# Mutating a nanobody against a YlbF family regulator

A phenylalanine near the end of a helix stands out on the target, a YlbF family regulator from Clostridiaceae, and the starting nanobody surrounds it with framework and CDR side chains. All structures and binding outcomes here are computed rather than measured.

Target: MSVQQTARALVRDIKSTKEFAELKRAKADIEKYKDLKEEIERFQRKQMEIFSGNRSKRESERLAAQLDQEFKSFSRNPQVNRFIRAGKNFNNMMSKLYKEINNQLDSELK

Starting nanobody: QVQLQESGGGLVQAGGSLRLSCAASGTIFSSSVFGWYRQAPGKEREFVATITGSGSTKYADSVKGRFTISRDNAKNTVYLQMNSLKPEDTAVYYCAVLDIPPYSIEPAETYWGQGTQVTVSS

Co-folded model of the target and the binder:
């Protein structure tokens, strides 16, 4: 069994988890609403633009605070809230997996 | 909590090269975006370069062709190779990360390093 074959098997197992299934459902639910999907994409682009832009520290902090208020506003939407929770659960599961892999490799290579 | 530590700064003559490193401690998502910024005395902090988790890069016009950003996701380290250095590149260079969870829409956290001095003499 090659490393590539084992990796593909791992991905199949990840895709069969309840965390992955809920994330897929929550994402699909959001994508039914074109305006909501576009608002989320705009929010994500704004984060990148603030980070990659030439701005004073004060201006960057002001824009970040404005973006936080936009997030609070659209996060009241039940579909958005569901997606946030599903994302957190899945990312937590994946983070534990990455940590386990890194810990075992680091123990041999440190 | 993420902490960033820059290294590799120093004094170099014009036309020389330096390689900056930024090591991140703590857990950072592979989807996160690293950046380099600089601030010369009496000037505003300015954007130098960013690199995404997928390896896509962006550069300020003033450094394009001379500077190269790269990352090692396994080590949570980002690098800035600076070639053909000019006196106007003299600044404190800061590493930053926008820590983006790969499957979430929550506001991403931004973390900044303490900076490393680069001085280019003529």

Numbering is sequential along each chain, not an antibody scheme. The phenylalanine is target Phe51, and the binder's CDR3 also reaches a hydrophobic patch around target Ile40, Phe43, Phe83 and Ile84. Each variant is built on and compared with the template, the best design so far.

## Ser104→Thr/Ile105→Val

The modelled interface after Ser104→Thr/Ile105→Val is plausibly more stable, and this variant becomes the template. Where serine only grazes the target, Thr104 rests on target Gly87, hydrogen-bonds to the Ile84 backbone and uses its own backbone to bond with Gln44. Val105 keeps isoleucine's contacts with target Ile40, Phe83 and Ile84, adding Phe43 and Phe74. The loop may sit more snugly, though neither mutation can be credited alone.

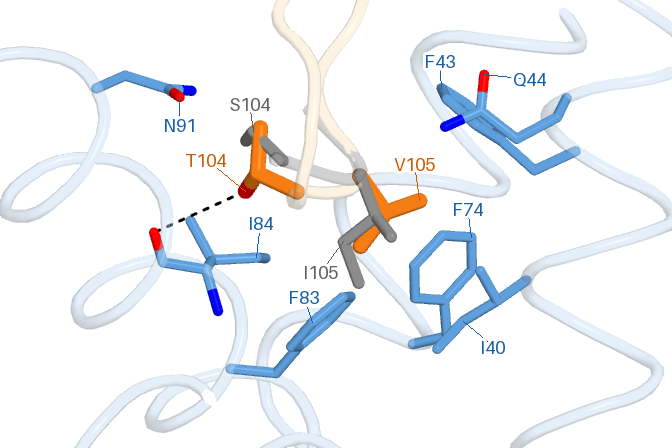
Ser104→Thr/Ile105→Val near target Phe43, Gln44, Phe83 and Ile84, with old side chains gray, new ones orange and target residues blue. Each close-up shows one of several predicted models, with close polar atoms joined by dashes; the text goes by what most predictions agree on, which may be fewer bonds.

## Ala96→Asp/Ile100→Val

Carrying Ala96→Asp/Ile100→Val, the binder is impaired in predicted binding. Ala96 lies against target Phe51, whereas aspartate finds no lasting partner, and position 100 stays marginal. The framework also loses hydrogen bonds to target Phe51 and Asn54. A carboxylate probably suits this nonpolar spot poorly.

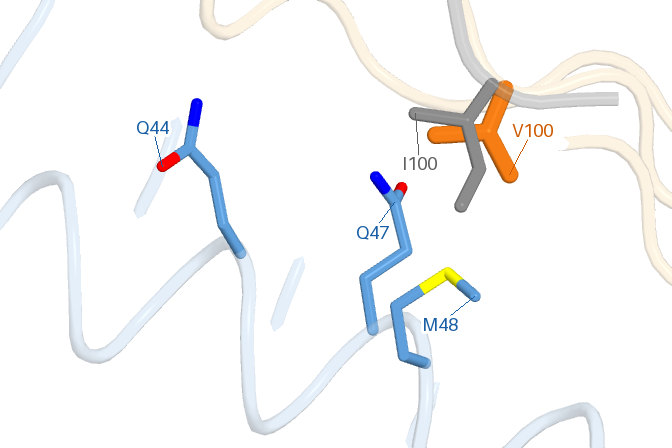
Ile100→Val near target Gln44, Gln47 and Met48.

## Gly35→Tyr/Leu98→Trp

With Gly35→Tyr/Leu98→Trp installed, the nanobody is expected to be an inferior binder. Tyr35 packs against target Phe51 and bonds to its backbone, while binder Tyr37 loses that bond. Trp98 keeps target Phe51 but gives up leucine's contacts with Gln47 and Met48. The added bulk may shift the binder, and a new salt bridge to target Arg58 does not compensate.

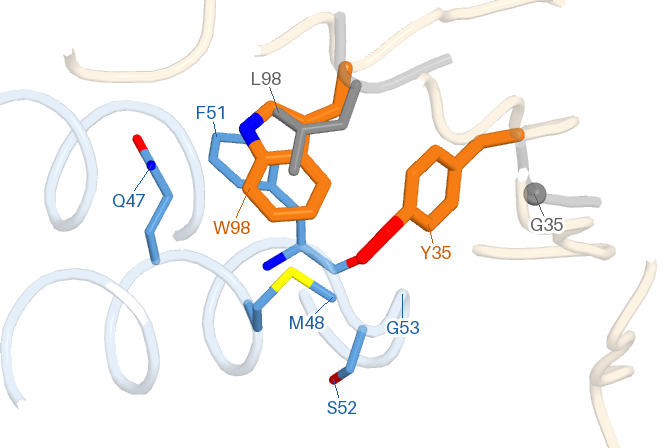
Gly35→Tyr/Leu98→Trp near target Gln47, Met48 and Phe51.

## Ile100→Met

After Ile100→Met, the modelled interface is about as stable as before, so the template keeps isoleucine. Methionine settles against target Gln44 and Met48, which isoleucine only brushes, but the extra contact brings no evident benefit.

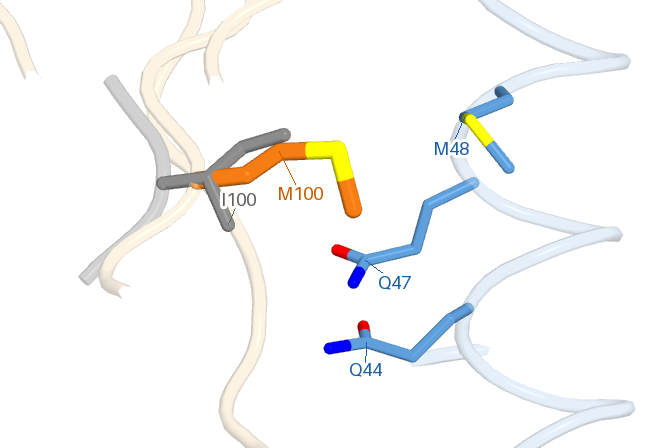
Ile100→Met near target Gln44, Gln47 and Met48.

## Val33→Met/Pro107→Lys

Carrying Val33→Met/Pro107→Lys, the binder improves in predicted binding and becomes the template. Met33 covers target Met48 and Phe51 just as valine does. Lys107 trades proline's packing against target Phe43 and Phe71 for a salt bridge with Asp68, and binder Thr50 gains a hydrogen bond to target Ser52. The charge pair is a likely contributor, although the mutations arrive together.

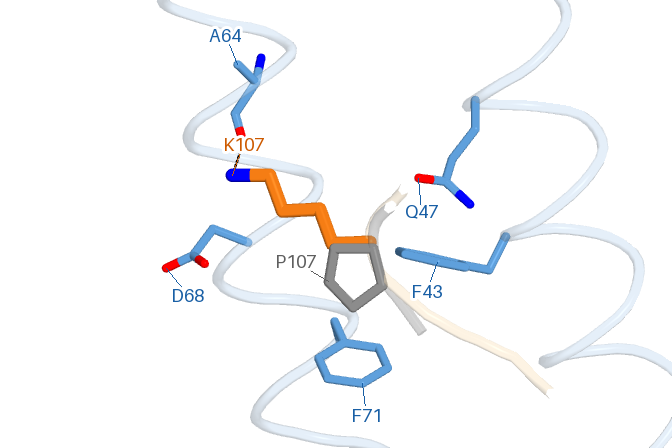
Pro107→Lys near target Phe43, Asp68 and Phe71.

## Leu98→Tyr

With Leu98→Tyr installed, the prediction is an inferior binder. Tyrosine retains target Gln47 and Phe51 but loses Met48, and the binder's hydrogen bonds to target Ser52 and Asn54 disappear. A rigid ring here may disturb the fit against that neighboring loop.

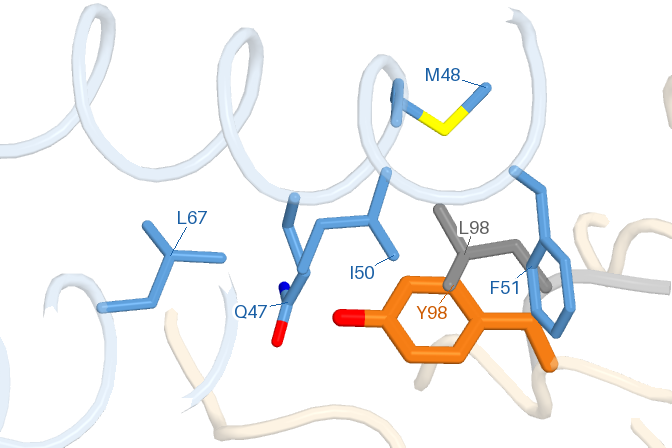
Leu98→Tyr near target Gln47, Met48 and Phe51.

## Leu98→Ala/Pro101→Gly

The interface after Leu98→Ala/Pro101→Gly is predicted to be far less stable. In the template, Leu98 spans target Gln47, Met48 and Phe51, while Pro101 skims target Asn91. The variant cannot be placed reliably, so lost packing and a floppier CDR3 remain conjecture.

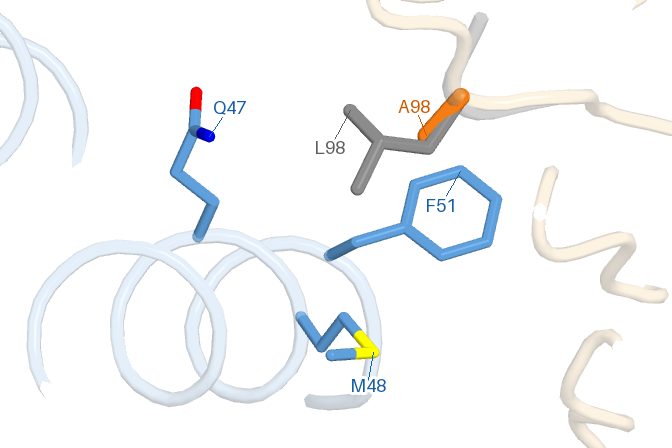
Leu98→Ala, overlaid on the template's pose, near target Gln47, Met48 and Phe51.

## Pro102→His/Tyr103→Met

Carrying Pro102→His/Tyr103→Met, the binder is severely impaired in computed binding. Pro102 leans on target Asn91 and bonds to it through the backbone, whereas histidine hardly reaches it. Met103 retains tyrosine's partners, target Leu23 and Phe90, but binder Thr104 loses its bond to target Ile84. Proline's rigidity, tyrosine's broad ring or both may hold this stretch in place.

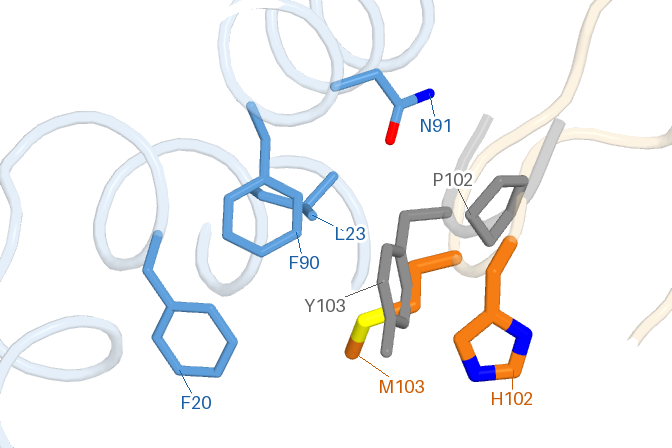
Pro102→His/Tyr103→Met near target Leu23, Phe90 and Asn91.

## Pro102→Ala/Tyr103→Thr

With Pro102→Ala/Tyr103→Thr installed, the nanobody is expected to be a far inferior binder. Ala102 lets go of target Asn91. Thr103 hydrogen-bonds to that residue and keeps target Leu23, but loses Phe90. Binder Thr104 again loses its bond to target Ile84, suggesting that small replacements also fail to support the loop.

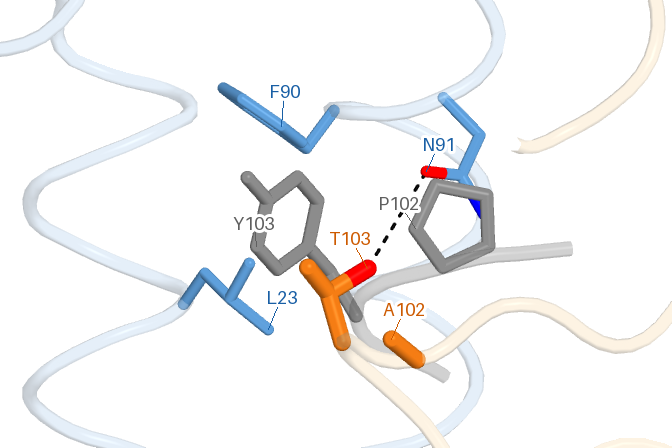
Pro102→Ala/Tyr103→Thr near target Leu23, Phe90 and Asn91.

## Leu98→Ala

The modelled interface after Leu98→Ala alone is plausibly less stable. Alanine still meets target Phe51 but falls short of Gln47 and Met48. Tryptophan and tyrosine also lose Met48, so leucine's shape seems to matter. The decline is milder than with Pro101→Gly included, which implicates that glycine as an additional cost.

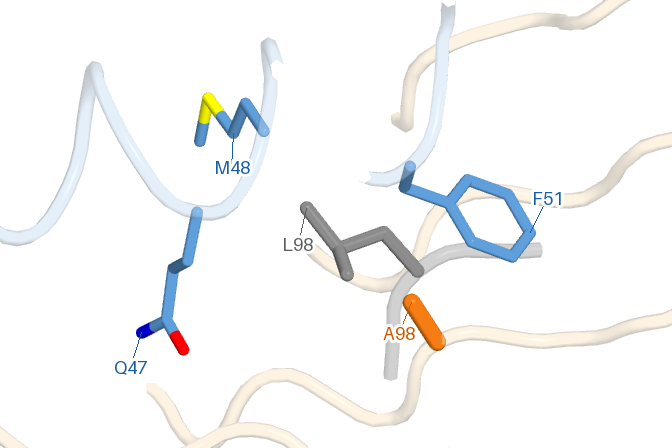
Leu98→Ala near target Gln47, Met48 and Phe51.

## Glu106→Ile/Ala108→Ile

Carrying Glu106→Ile/Ala108→Ile, the binder is greatly impaired in predicted binding. Both positions keep their backbone bonds to target Gln47, and Ile108 adds packing there. However, Ile106 lacks glutamate's contact with target Lys88, binder Leu98 leaves target Gln47, and binder Pro102 releases target Asn91. Branched hydrophobic residues at these positions may distort the loop.

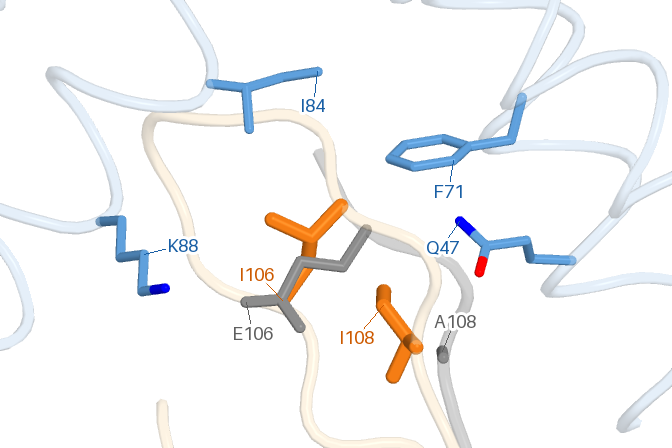
Glu106→Ile/Ala108→Ile near target Gln47, Phe71 and Lys88.

## Val105→Leu/Thr110→Gln

With Val105→Leu/Thr110→Gln installed, the prediction is a much poorer binder. Leu105 keeps all of valine's partners and adds target Phe71, while Gln110, like threonine, touches target Phe51. Binder Thr104 switches its hydrogen bond from the backbone of target Ile84 to that of Phe83. Leucine may displace the loop, but the contacts do not explain so large a decline.

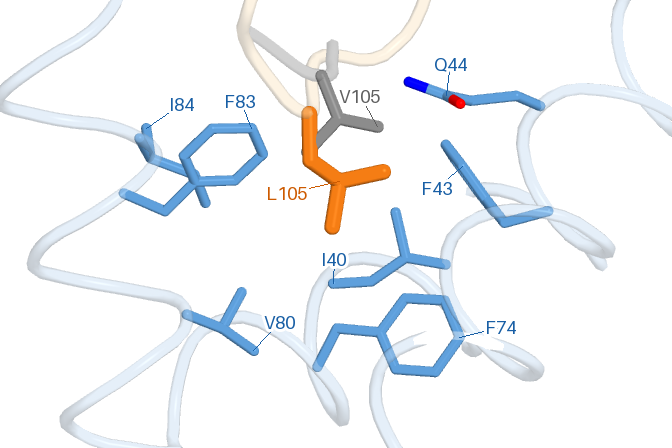
Val105→Leu among target Ile40, Phe43, Phe74, Phe83 and Ile84.

## Gly35→Ile/Val97→Ile

The computed interface after Gly35→Ile/Val97→Ile is plausibly less stable. Both original residues only graze target Phe51. Ile35 now presses against it, while Ile97 has no persistent contact. Binder Thr50 and Ala96 lose their hold on the ring, suggesting that filling position 35 displaces existing partners.

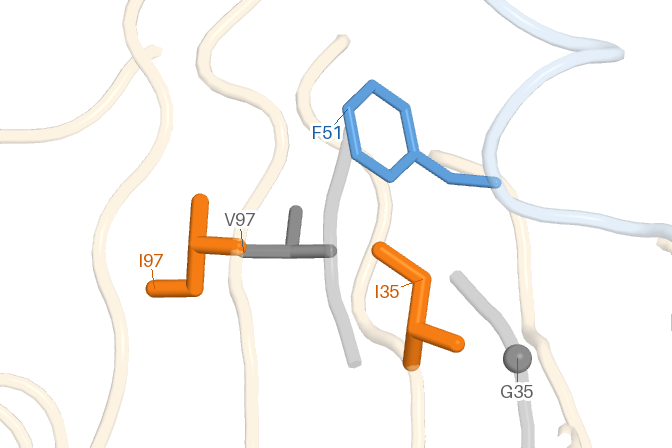
Gly35→Ile/Val97→Ile near target Phe51.

## Ala108→Asn

Carrying Ala108→Asn, the binder improves in predicted binding and becomes the template. Asparagine preserves alanine's backbone bond to target Gln47 and adds side-chain hydrogen bonds to Gln44 and Gln47. Amides both donate and accept hydrogen bonds, which probably makes this a good match. Binder Ile100 gains target Met48, while binder Leu98 and Val105 give up their contacts with the glutamines.

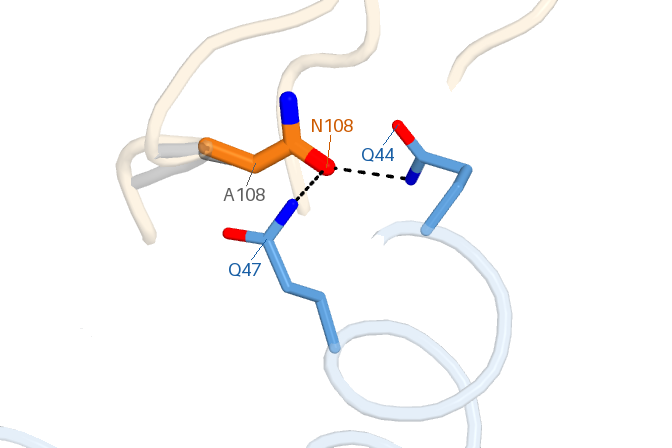
Ala108→Asn near target Gln44 and Gln47.

## Phe34→Tyr/Glu106→Gly

With Phe34→Tyr/Glu106→Gly installed, the nanobody is expected to be an inferior binder. Position 34 stays at the fringe of target Phe51, and Gly106 keeps the backbone bond to target Gln47. Binder Thr104 moves its bond from target Ile84 to Phe83. Glycine may loosen the loop, though the contacts offer little explanation.

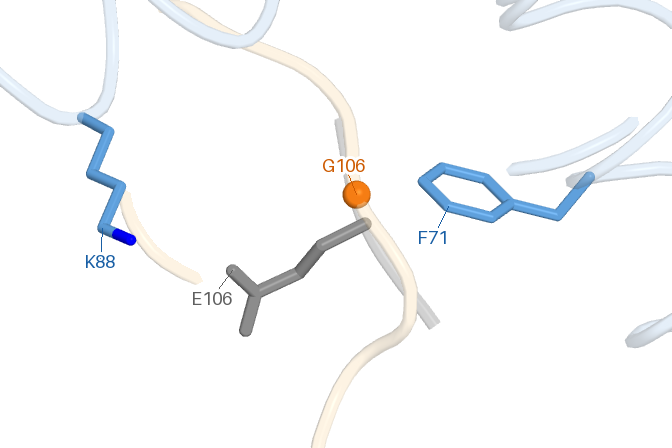
Glu106→Gly near target Phe71 and Lys88.

## Thr104→Ser/Glu106→Ser

The modelled interface after Thr104→Ser/Glu106→Ser is plausibly less stable. Ser104 stays on target Gly87 but bonds to Gln44 and Phe83 instead of Ile84. Ser106 loses the backbone bond to target Gln47, and binder Asn108 loses its bond to target Gln44. The polar network appears to rearrange unfavorably, with either mutation possibly responsible.

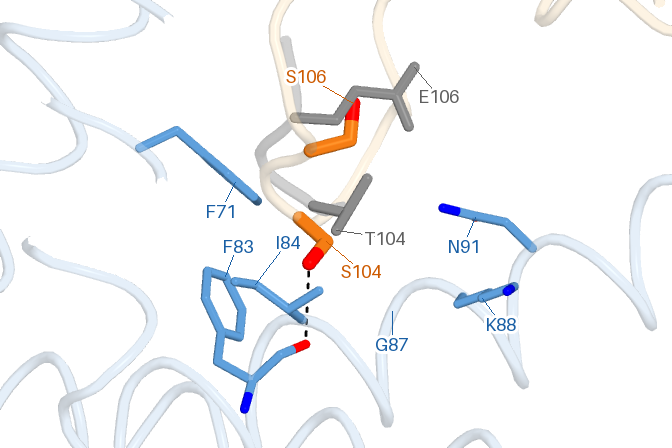
Thr104→Ser/Glu106→Ser near target Phe83, Ile84, Gly87 and Lys88.

## Tyr103→Asp/Thr104→Ser

Carrying Tyr103→Asp/Thr104→Ser, the binder is severely impaired in predicted binding. The template's Tyr103 covers target Leu23 and Phe90, and its Thr104 bonds to target Ile84. No trustworthy arrangement emerges for the variant, but a charge beside those hydrophobic residues would probably be costly.

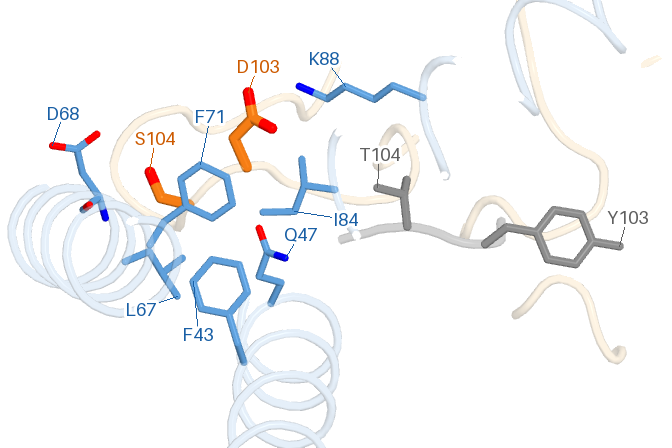
Tyr103→Asp/Thr104→Ser, overlaid on the template's pose, with target Phe43, Phe71, Ile84 and Lys88.

## Lys107→Glu

With Lys107→Glu installed, the prediction is a far inferior binder. Lysine lies along target Phe71 and forms a salt bridge with Asp68, which glutamate would be expected to repel. The variant's placement is too uncertain to read contacts from, but this single mutation supports a role for the charge pair.

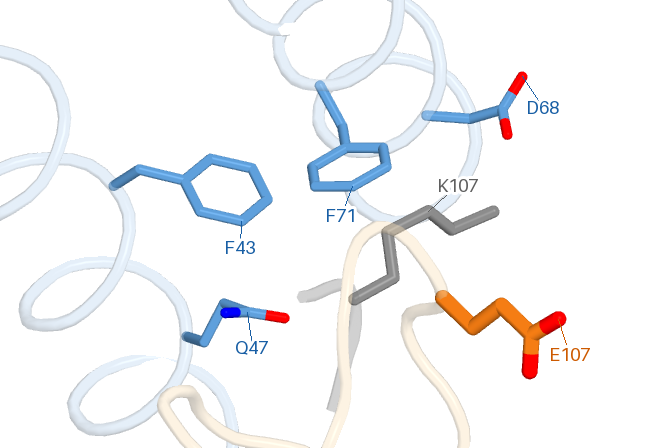
Lys107→Glu, overlaid on the template's pose, near target Asp68 and Phe71.

## What the target wants from a binder

The best design carries Val33→Met/Ser104→Thr/Ile105→Val/Pro107→Lys/Ala108→Asn. Its interface is confidently modelled, and its predicted binding is far better than the starting nanobody's.

Final nanobody: QVQLQESGGGLVQAGGSLRLSCAASGTIFSSSMFGWYRQAPGKEREFVATITGSGSTKYADSVKGRFTISRDNAKNTVYLQMNSLKPEDTAVYYCAVLDIPPYTVEKNETYWGQGTQVTVSS

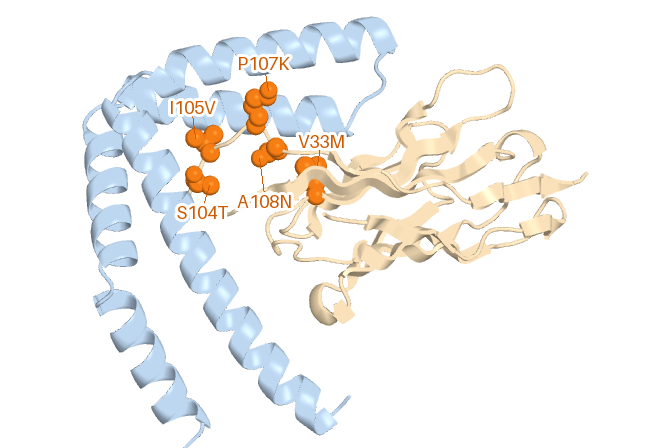
The whole final complex, with the target pale blue, the binder pale orange and side chains that differ from the start as orange spheres.

Around target Phe51, the predictions favor a cradle of small or aliphatic side chains: binder Met33, Thr50, Ala96, Leu98 and Thr110, with Gly35 leaving room. Leucine is preferred at 98, where it also reaches target Met48. Binder Tyr37, Phe47, Thr50 and Lys58 add hydrogen bonds along target Phe51 to Asn54.

Along CDR3, they favor Pro102 against target Asn91, aromatic Tyr103 on target Leu23 and Phe90, Thr104 bonded to the target Ile84 backbone, and compact Val105 in the hydrophobic patch, although these preferences come from paired mutations. Glu106 is best retained. Single mutations support a positive side chain at 107 facing target Asp68 and an amide at 108 facing target Gln44 and Gln47. Binder position 100 accepts isoleucine or methionine.

The predictions disfavor an aromatic ring or alanine at binder position 98 and an acid at 107. Paired mutations also warn against bulk at 35, acids at 96 or 103, and replacing the prolines at 101 and 102. Added contact alone is a poor guide, especially when it displaces existing packing or hydrogen bonds.